A binder for this site must cover exposed aromatic and aliphatic side chains on a set of strands while also accommodating the charged groups and loop backbone around them. The target was a MoaD/ThiS family protein from Bacteroidota, and the binder was a helical miniprotein of 67 residues.

Target sequence: MKIHVYARLKDYFQPEFEVAGEHVRNTDELKALLLTLNDKAGEILSSCRFAVEEGFIDNEFKLNEYDTVVIIPPSSGG

Starting binder: QRRSELYREALRYFEKIRAKAAATGSEKAESELEFFADFFHAVLDEEDDEEALRFFRRLARSFLRRQ

Predicted structure:
């Protein structure tokens, strides 16, 4: 599973990287995996939006190991 | 020199998304517009990543097809 992060998420993760996607079936599980990579990211990940090639997704969307997931934090200042 | 064609295409799609969100006026449409705005700004700050611009275009086309 390929992950792309943007904006302030680059303070916590590489811009592009792969994770072992066979155990990641939804966005909650993806967030949990990302927290194992950087435990400082919990607050920013709670505000992120997730998308795949088909469009915006929520936790009801079923991910598979071949998806490319884009993660965007909110840009609101401050 | 930038990839000006991909940038102009992304800007054109973003303008269409803005117009659709304004016409729709729902909280969900405005939330999706904010996501596209966040994504577009992130791409601009990151020197026009071609893969990011193509992904933006795919999301934009999906959003514009929904009624």
């Amino acid at each position: 599973m390929k992950i792309h992060v943007y904006a302030r998420l680059k303070d916590y993760f590489q811009p592009e990287f792969e994770v072992a996607g066979e155990h990641v079936r939804n966005t909650d599980e993806l967030k949990a995996l990302l927290l194992t990579l950087n435990d400082k990211a919990g607050e920013i990940l709670s505000s992120c939006r997730f998308a795949v090639e088909e469009g915006f997704i929520d936790n009801e969307f079923k991910l598979n190991e071949y998806d490319t997931v884009v993660i965007i934090p909110p840009s609101s200042g401050g | 020199q930038r990839r000006s064609e991909l940038y102009r295409e992304a800007l054109r799609y973003f303008e269409k998304i803005r117009a659709k969100a304004a016409a729709t006026g729902s909280e969900k449409a405005e939330s999706e517009l904010e996501f596209f705005a966040d994504f577009f700004h992130a791409v601009l700050d990151e020197e026009d990543d071609e893969e990011a611009l193509r992904f933006f275009r795919r999301l934009a086309r999906s959003f514009l097809r929904r009624q």

All structures and binding outcomes here were predicted by computation, not measured. Each candidate was made by mutating the reference, meaning the best binder so far. The first reference was the starting design, which could not be placed reliably on the target.

## Candidate 1

With R to Y at position 58 and L to T at position 59 introduced, predicted affinity fell. Neither this helix 3 variant nor the reference had a dependable pose, so contacts could not explain why.

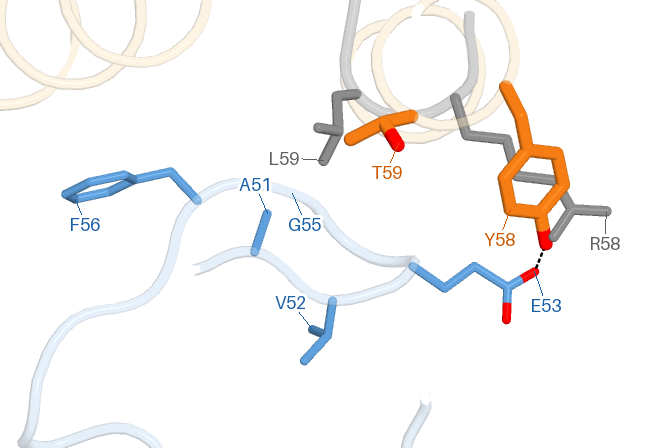
Mutations R to Y at position 58 and L to T at position 59 near target V52, E53 and F56, with old side chains gray, new ones orange and target residues blue. Dashes in these pictures mark polar contacts in a single prediction; the text follows the consensus of the predictions, so the two can differ.

## Candidate 2

It seemed that R to Y at position 58 with R to E at position 66 left computed affinity lower. Helix 3 lost positive charge, but its placement remained uncertain.

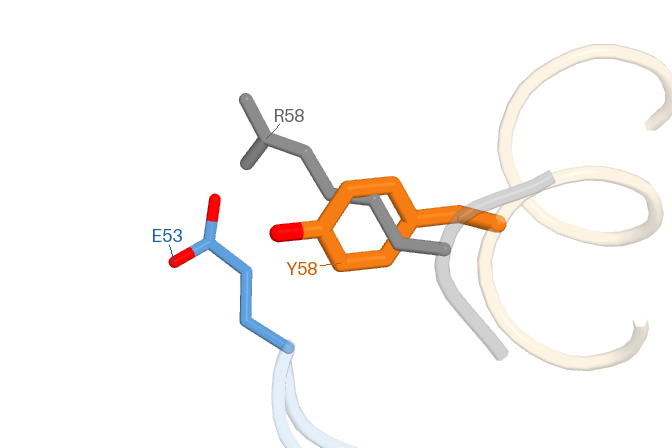
R to Y at position 58, beside target E53.

## Candidate 3

F to S at position 39 appeared detrimental to predicted binding. Helix 2 gave up an aromatic ring for a small hydroxyl, with no trustworthy contacts to interpret.

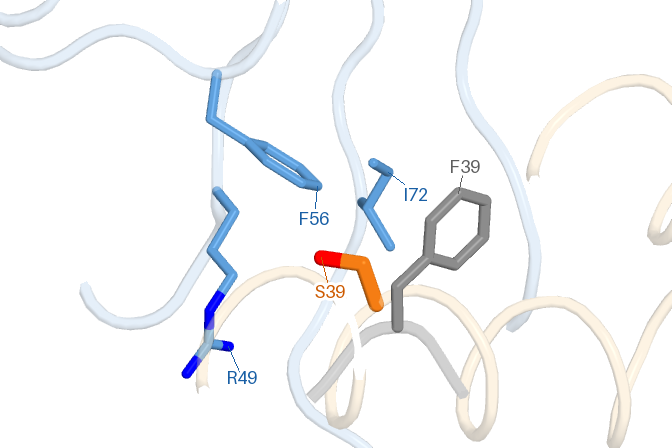
F to S at position 39 near target R49, F56 and I72, with the old binder overlaid on the new pose.

## Candidate 4

According to the prediction, the variant with A to V at position 52 and R to M at position 58 bound worse than the reference. A more hydrophobic helix 3 still found no definite binding mode.

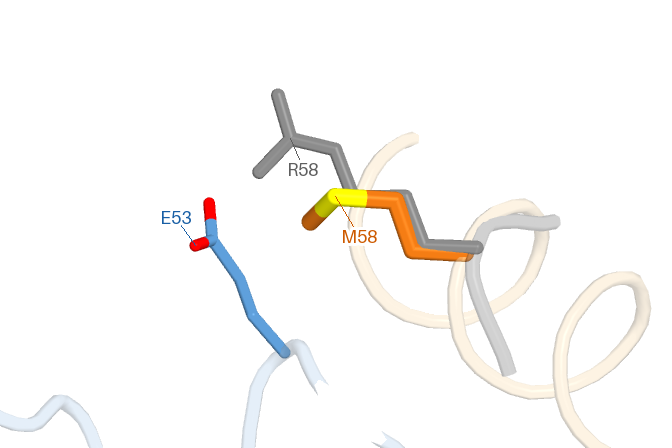
R to M at position 58, beside target E53.

## Candidate 5

After R to Y at position 58 alone, expected affinity was lower. The tyrosine was thus unfavorable even without its earlier partners, though the uncertain pose offered no reason.

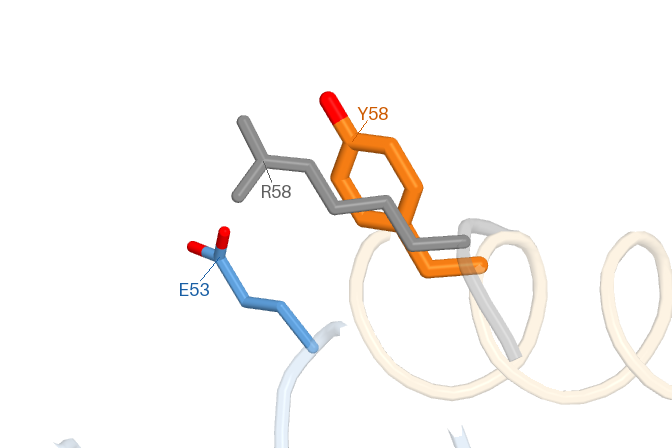
R to Y at position 58, with target E53.

## Candidate 6

With F to G at position 35 and E to D at position 46 introduced, modelled affinity rose, and this became the reference. A credible pose emerged, in which binder D46 on helix 2 formed a salt bridge with target K10 and a hydrogen bond to the backbone of target A7. Binder G35 only grazed target R49 and F56. Removing the ring may have let the helix approach, but neither mutation was tested alone.

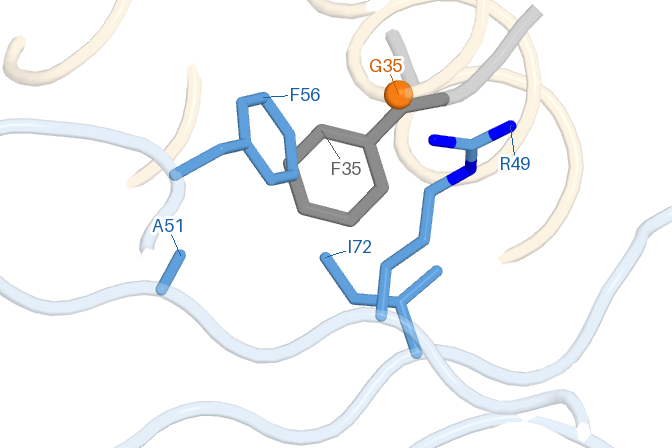
F to G at position 35, facing target R49, A51, F56 and I72.

## Candidate 7

S to N at position 62 with F to S at position 63 seemed to leave predicted affinity higher, and both were kept. On helix 3, S62 had brushed target E54, whereas the longer N62 hydrogen-bonded to the backbone of target E53. Position 63 made no persistent contact in either form, and binder F39 lost its packing against target F56. The credit could not be divided.

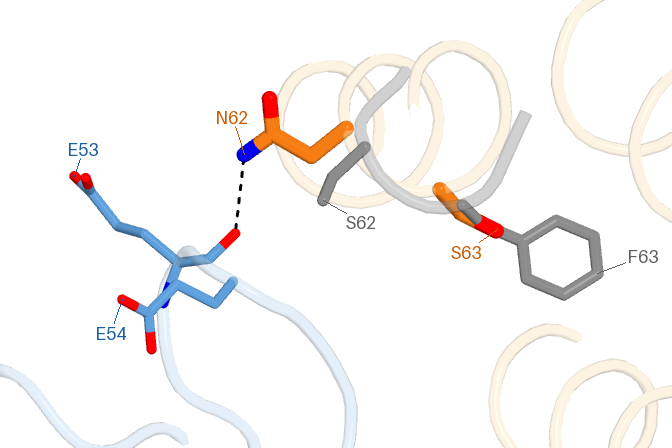
S to N at position 62 and F to S at position 63, near target E53 and E54.

## Candidate 8

E to K at position 34 appeared inconsequential for computed binding, and the reference stood. A salt bridge from helix 2 to target R49 gave way to a glancing contact, suggesting that this ion pair contributed little.

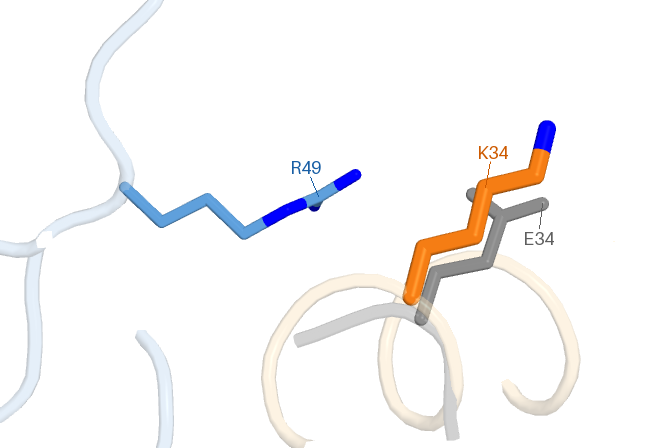
E to K at position 34, beside target R49.

## Candidate 9

The variant with F to Q at position 55 was predicted to bind better than the reference, and replaced it. The phenylalanine on helix 3 had rested against target E53 and V70. Glutamine kept the V70 contact while packing against and hydrogen-bonding to target Y6, whose hydroxyl plausibly suited an amide. Binder E51 also engaged Y6, and binder F39 regained target F56, although binder D38 and R58 lost their links to target S75 and E53, respectively.

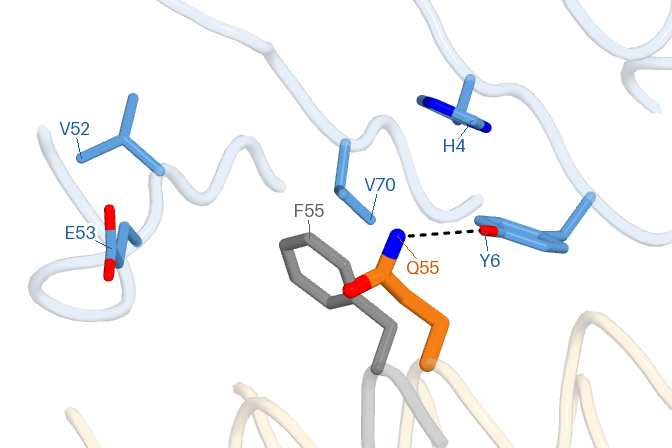
F to Q at position 55, among target Y6, E53 and V70.

## Candidate 10

After F to Y at position 36, F to W at position 39, Q to E at position 55 and L to F at position 59, predicted affinity was lower. The rings at 36 and 39 kept their partners, binder E55 reached target H4 but left V70, and binder F59 packed against target A51 to E53 and V70. However, binder E51 lost target Y6, and binder N62 lost its backbone bond. The added bulk may have displaced these polar contacts.

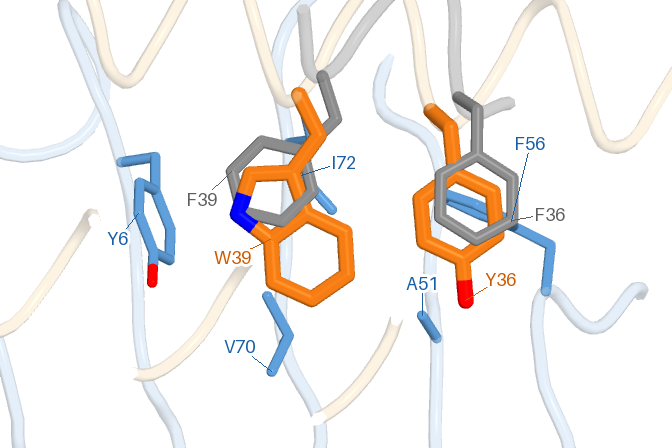
F to W at position 39 and F to Y at position 36, near target Y6, F56, V70 and I72.

## Candidate 11

With F to W at position 39 and N to S at position 62 introduced, computed affinity fell sharply. Both positions kept their contacts, but binder Q55 lost its hold on target Y6 and V70. The larger indole, sharing those partners, may have crowded it out.

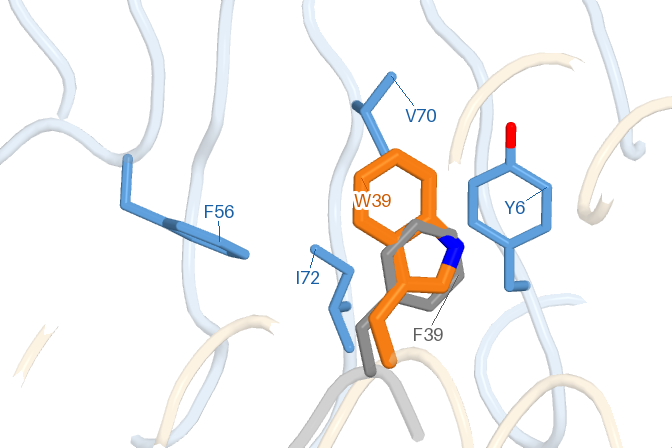
F to W at position 39, against target Y6, F56, V70 and I72.

## Candidate 12

It seemed that F to Q at position 36 left modelled affinity lower. Glutamine on helix 2 still lay against target F56, but probably matched that ring less well than another aromatic did. Binder E32 gained contacts with F56, while binder E51 and R66 lost interactions with target Y6 and E54, respectively.

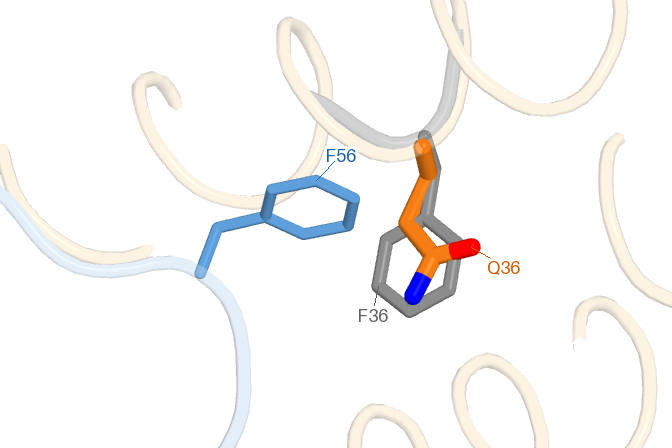
F to Q at position 36, beside target F56.

## Candidate 13

Together, F to L at position 36, F to H at position 39, D to T at position 45 and E to K at position 51 appeared severely detrimental to predicted binding. The pose became unreliable. The phenylalanines had covered the hydrophobic patch around target F56, and binder E51 had bonded to target Y6, making them likelier losses than D45, which had only skimmed target S76.

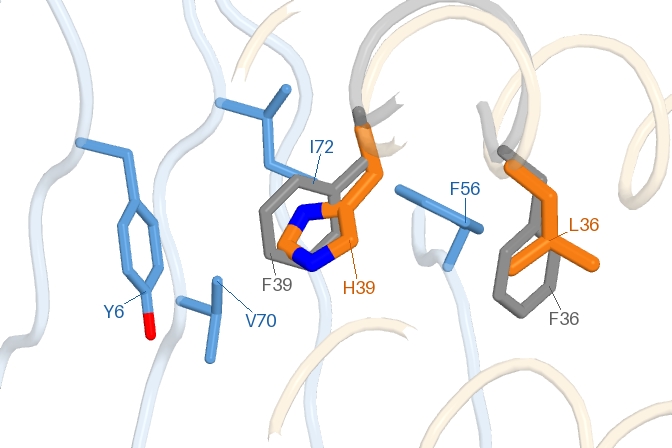
F to H at position 39 and F to L at position 36, near target Y6, F56, V70 and I72.

## Candidate 14

The variant with E to K at position 34, F to Y at position 36, F to N at position 39 and A to L at position 52 was predicted to bind far worse than the reference. No clear pose survived. A polar residue at 39 may have failed to cover the hydrophobic patch, and leucine may have crowded target Y6 where alanine had fitted.

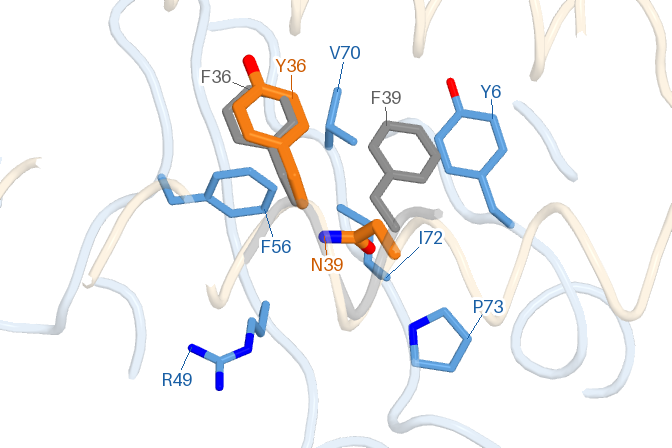
F to N at position 39 and F to Y at position 36, overlaid on the earlier pose near target Y6, F56 and I72.

## Candidate 15

After L to I at position 59 and N to S at position 62, expected affinity was about the same, so neither was kept. Isoleucine turned loose contacts into packing against target V52, G55 and V70, and serine preserved the backbone bond to target E53. Losses elsewhere, including binder F39 against target V70, may have offset any gain.

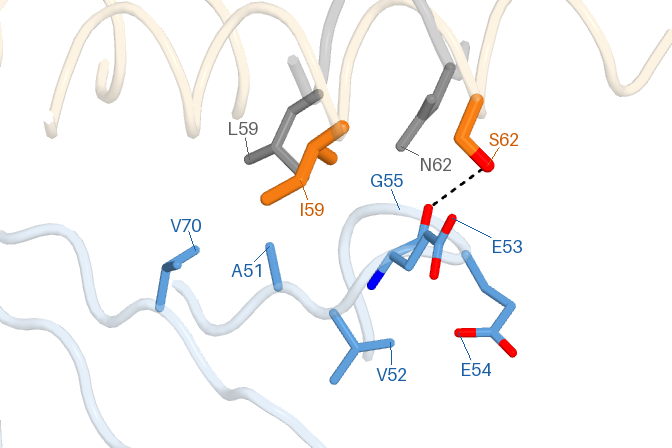
L to I at position 59 and N to S at position 62, near target V52, E53, G55 and V70.

## Candidate 16

With S to R at position 31, E to D at position 32, H to D at position 41 and E to G at position 47 introduced, predicted affinity rose, and all were carried forward. On helix 2, S31 had scarcely reached target R49, whereas R31 lay along target F56, I57 and D58, forming a salt bridge with D58. Binder D32 turned a light touch into a hydrogen bond to the backbone of target F56, and binder D41 added one to target S75. Loop position 47 had no lasting contact before or after. Some polar links elsewhere disappeared, including that of binder N62, and no mutation's contribution was isolated.

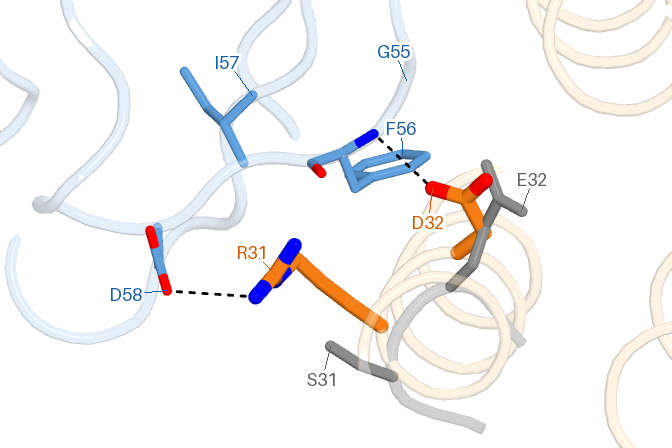
S to R at position 31 and E to D at position 32, along target G55, F56, I57 and D58.

## Candidate 17

E to D at position 34 with A to V at position 42 seemed to leave computed affinity lower. On helix 2, the shorter acid lost its salt bridge to target R49. Valine pressed against target A7 and P73, which alanine had only brushed, and binder D46 lost its bond to the A7 backbone. Since losing the same salt bridge had been tolerated in candidate 8, crowding by valine was the likelier cause.

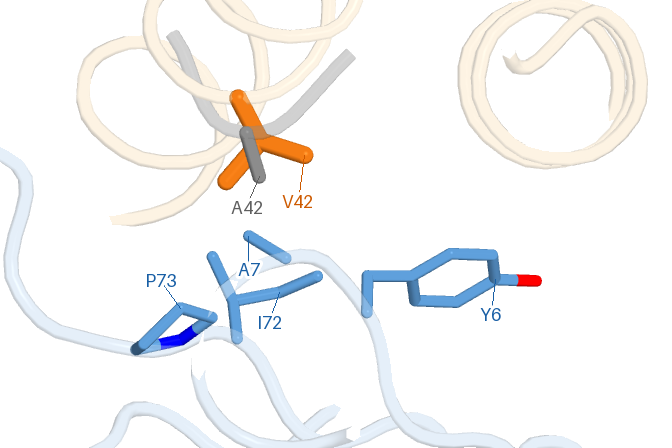
A to V at position 42, near target Y6, A7, I72 and P73.

## What the target favored

Candidate 16 was the best design overall, predicted to bind far better than the start.

Final binder: QRRSELYREALRYFEKIRAKAAATGSEKAERDLEGFADFFDAVLDDGDDEEALRQFRRLARNSLRRQ

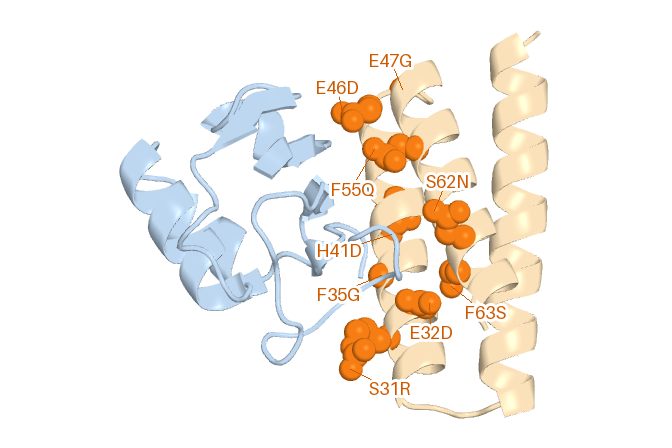
The final complex, with the target pale blue, the binder pale orange and side chains that differ from the start as orange spheres.

The predictions favored an aromatic center, with binder F39 against target Y6, F56, V70 and I72, and binder F36 against target F56. Beside it, target Y6 was best met by an amide at binder position 55, supported by E51 and the small A52, while binder L59 covered target V70.

Around that center, they favored complementary charges and hydrogen bonds: binder R31, D38, D46 and R66 paired with target D58, R49, K10 and E53, respectively, while binder K28, D32 and D46 bonded to loop backbone and binder D41 to target S75. Small residues at binder positions 35 and 42 probably left room for close approach.

The predictions disfavored glutamine at 36, and every candidate that replaced F39 fared worse, although most carried other mutations. Added bulk at 39, 42 or 52 also accompanied losses, suggesting that extra packing was best avoided where it cost neighboring hydrogen bonds.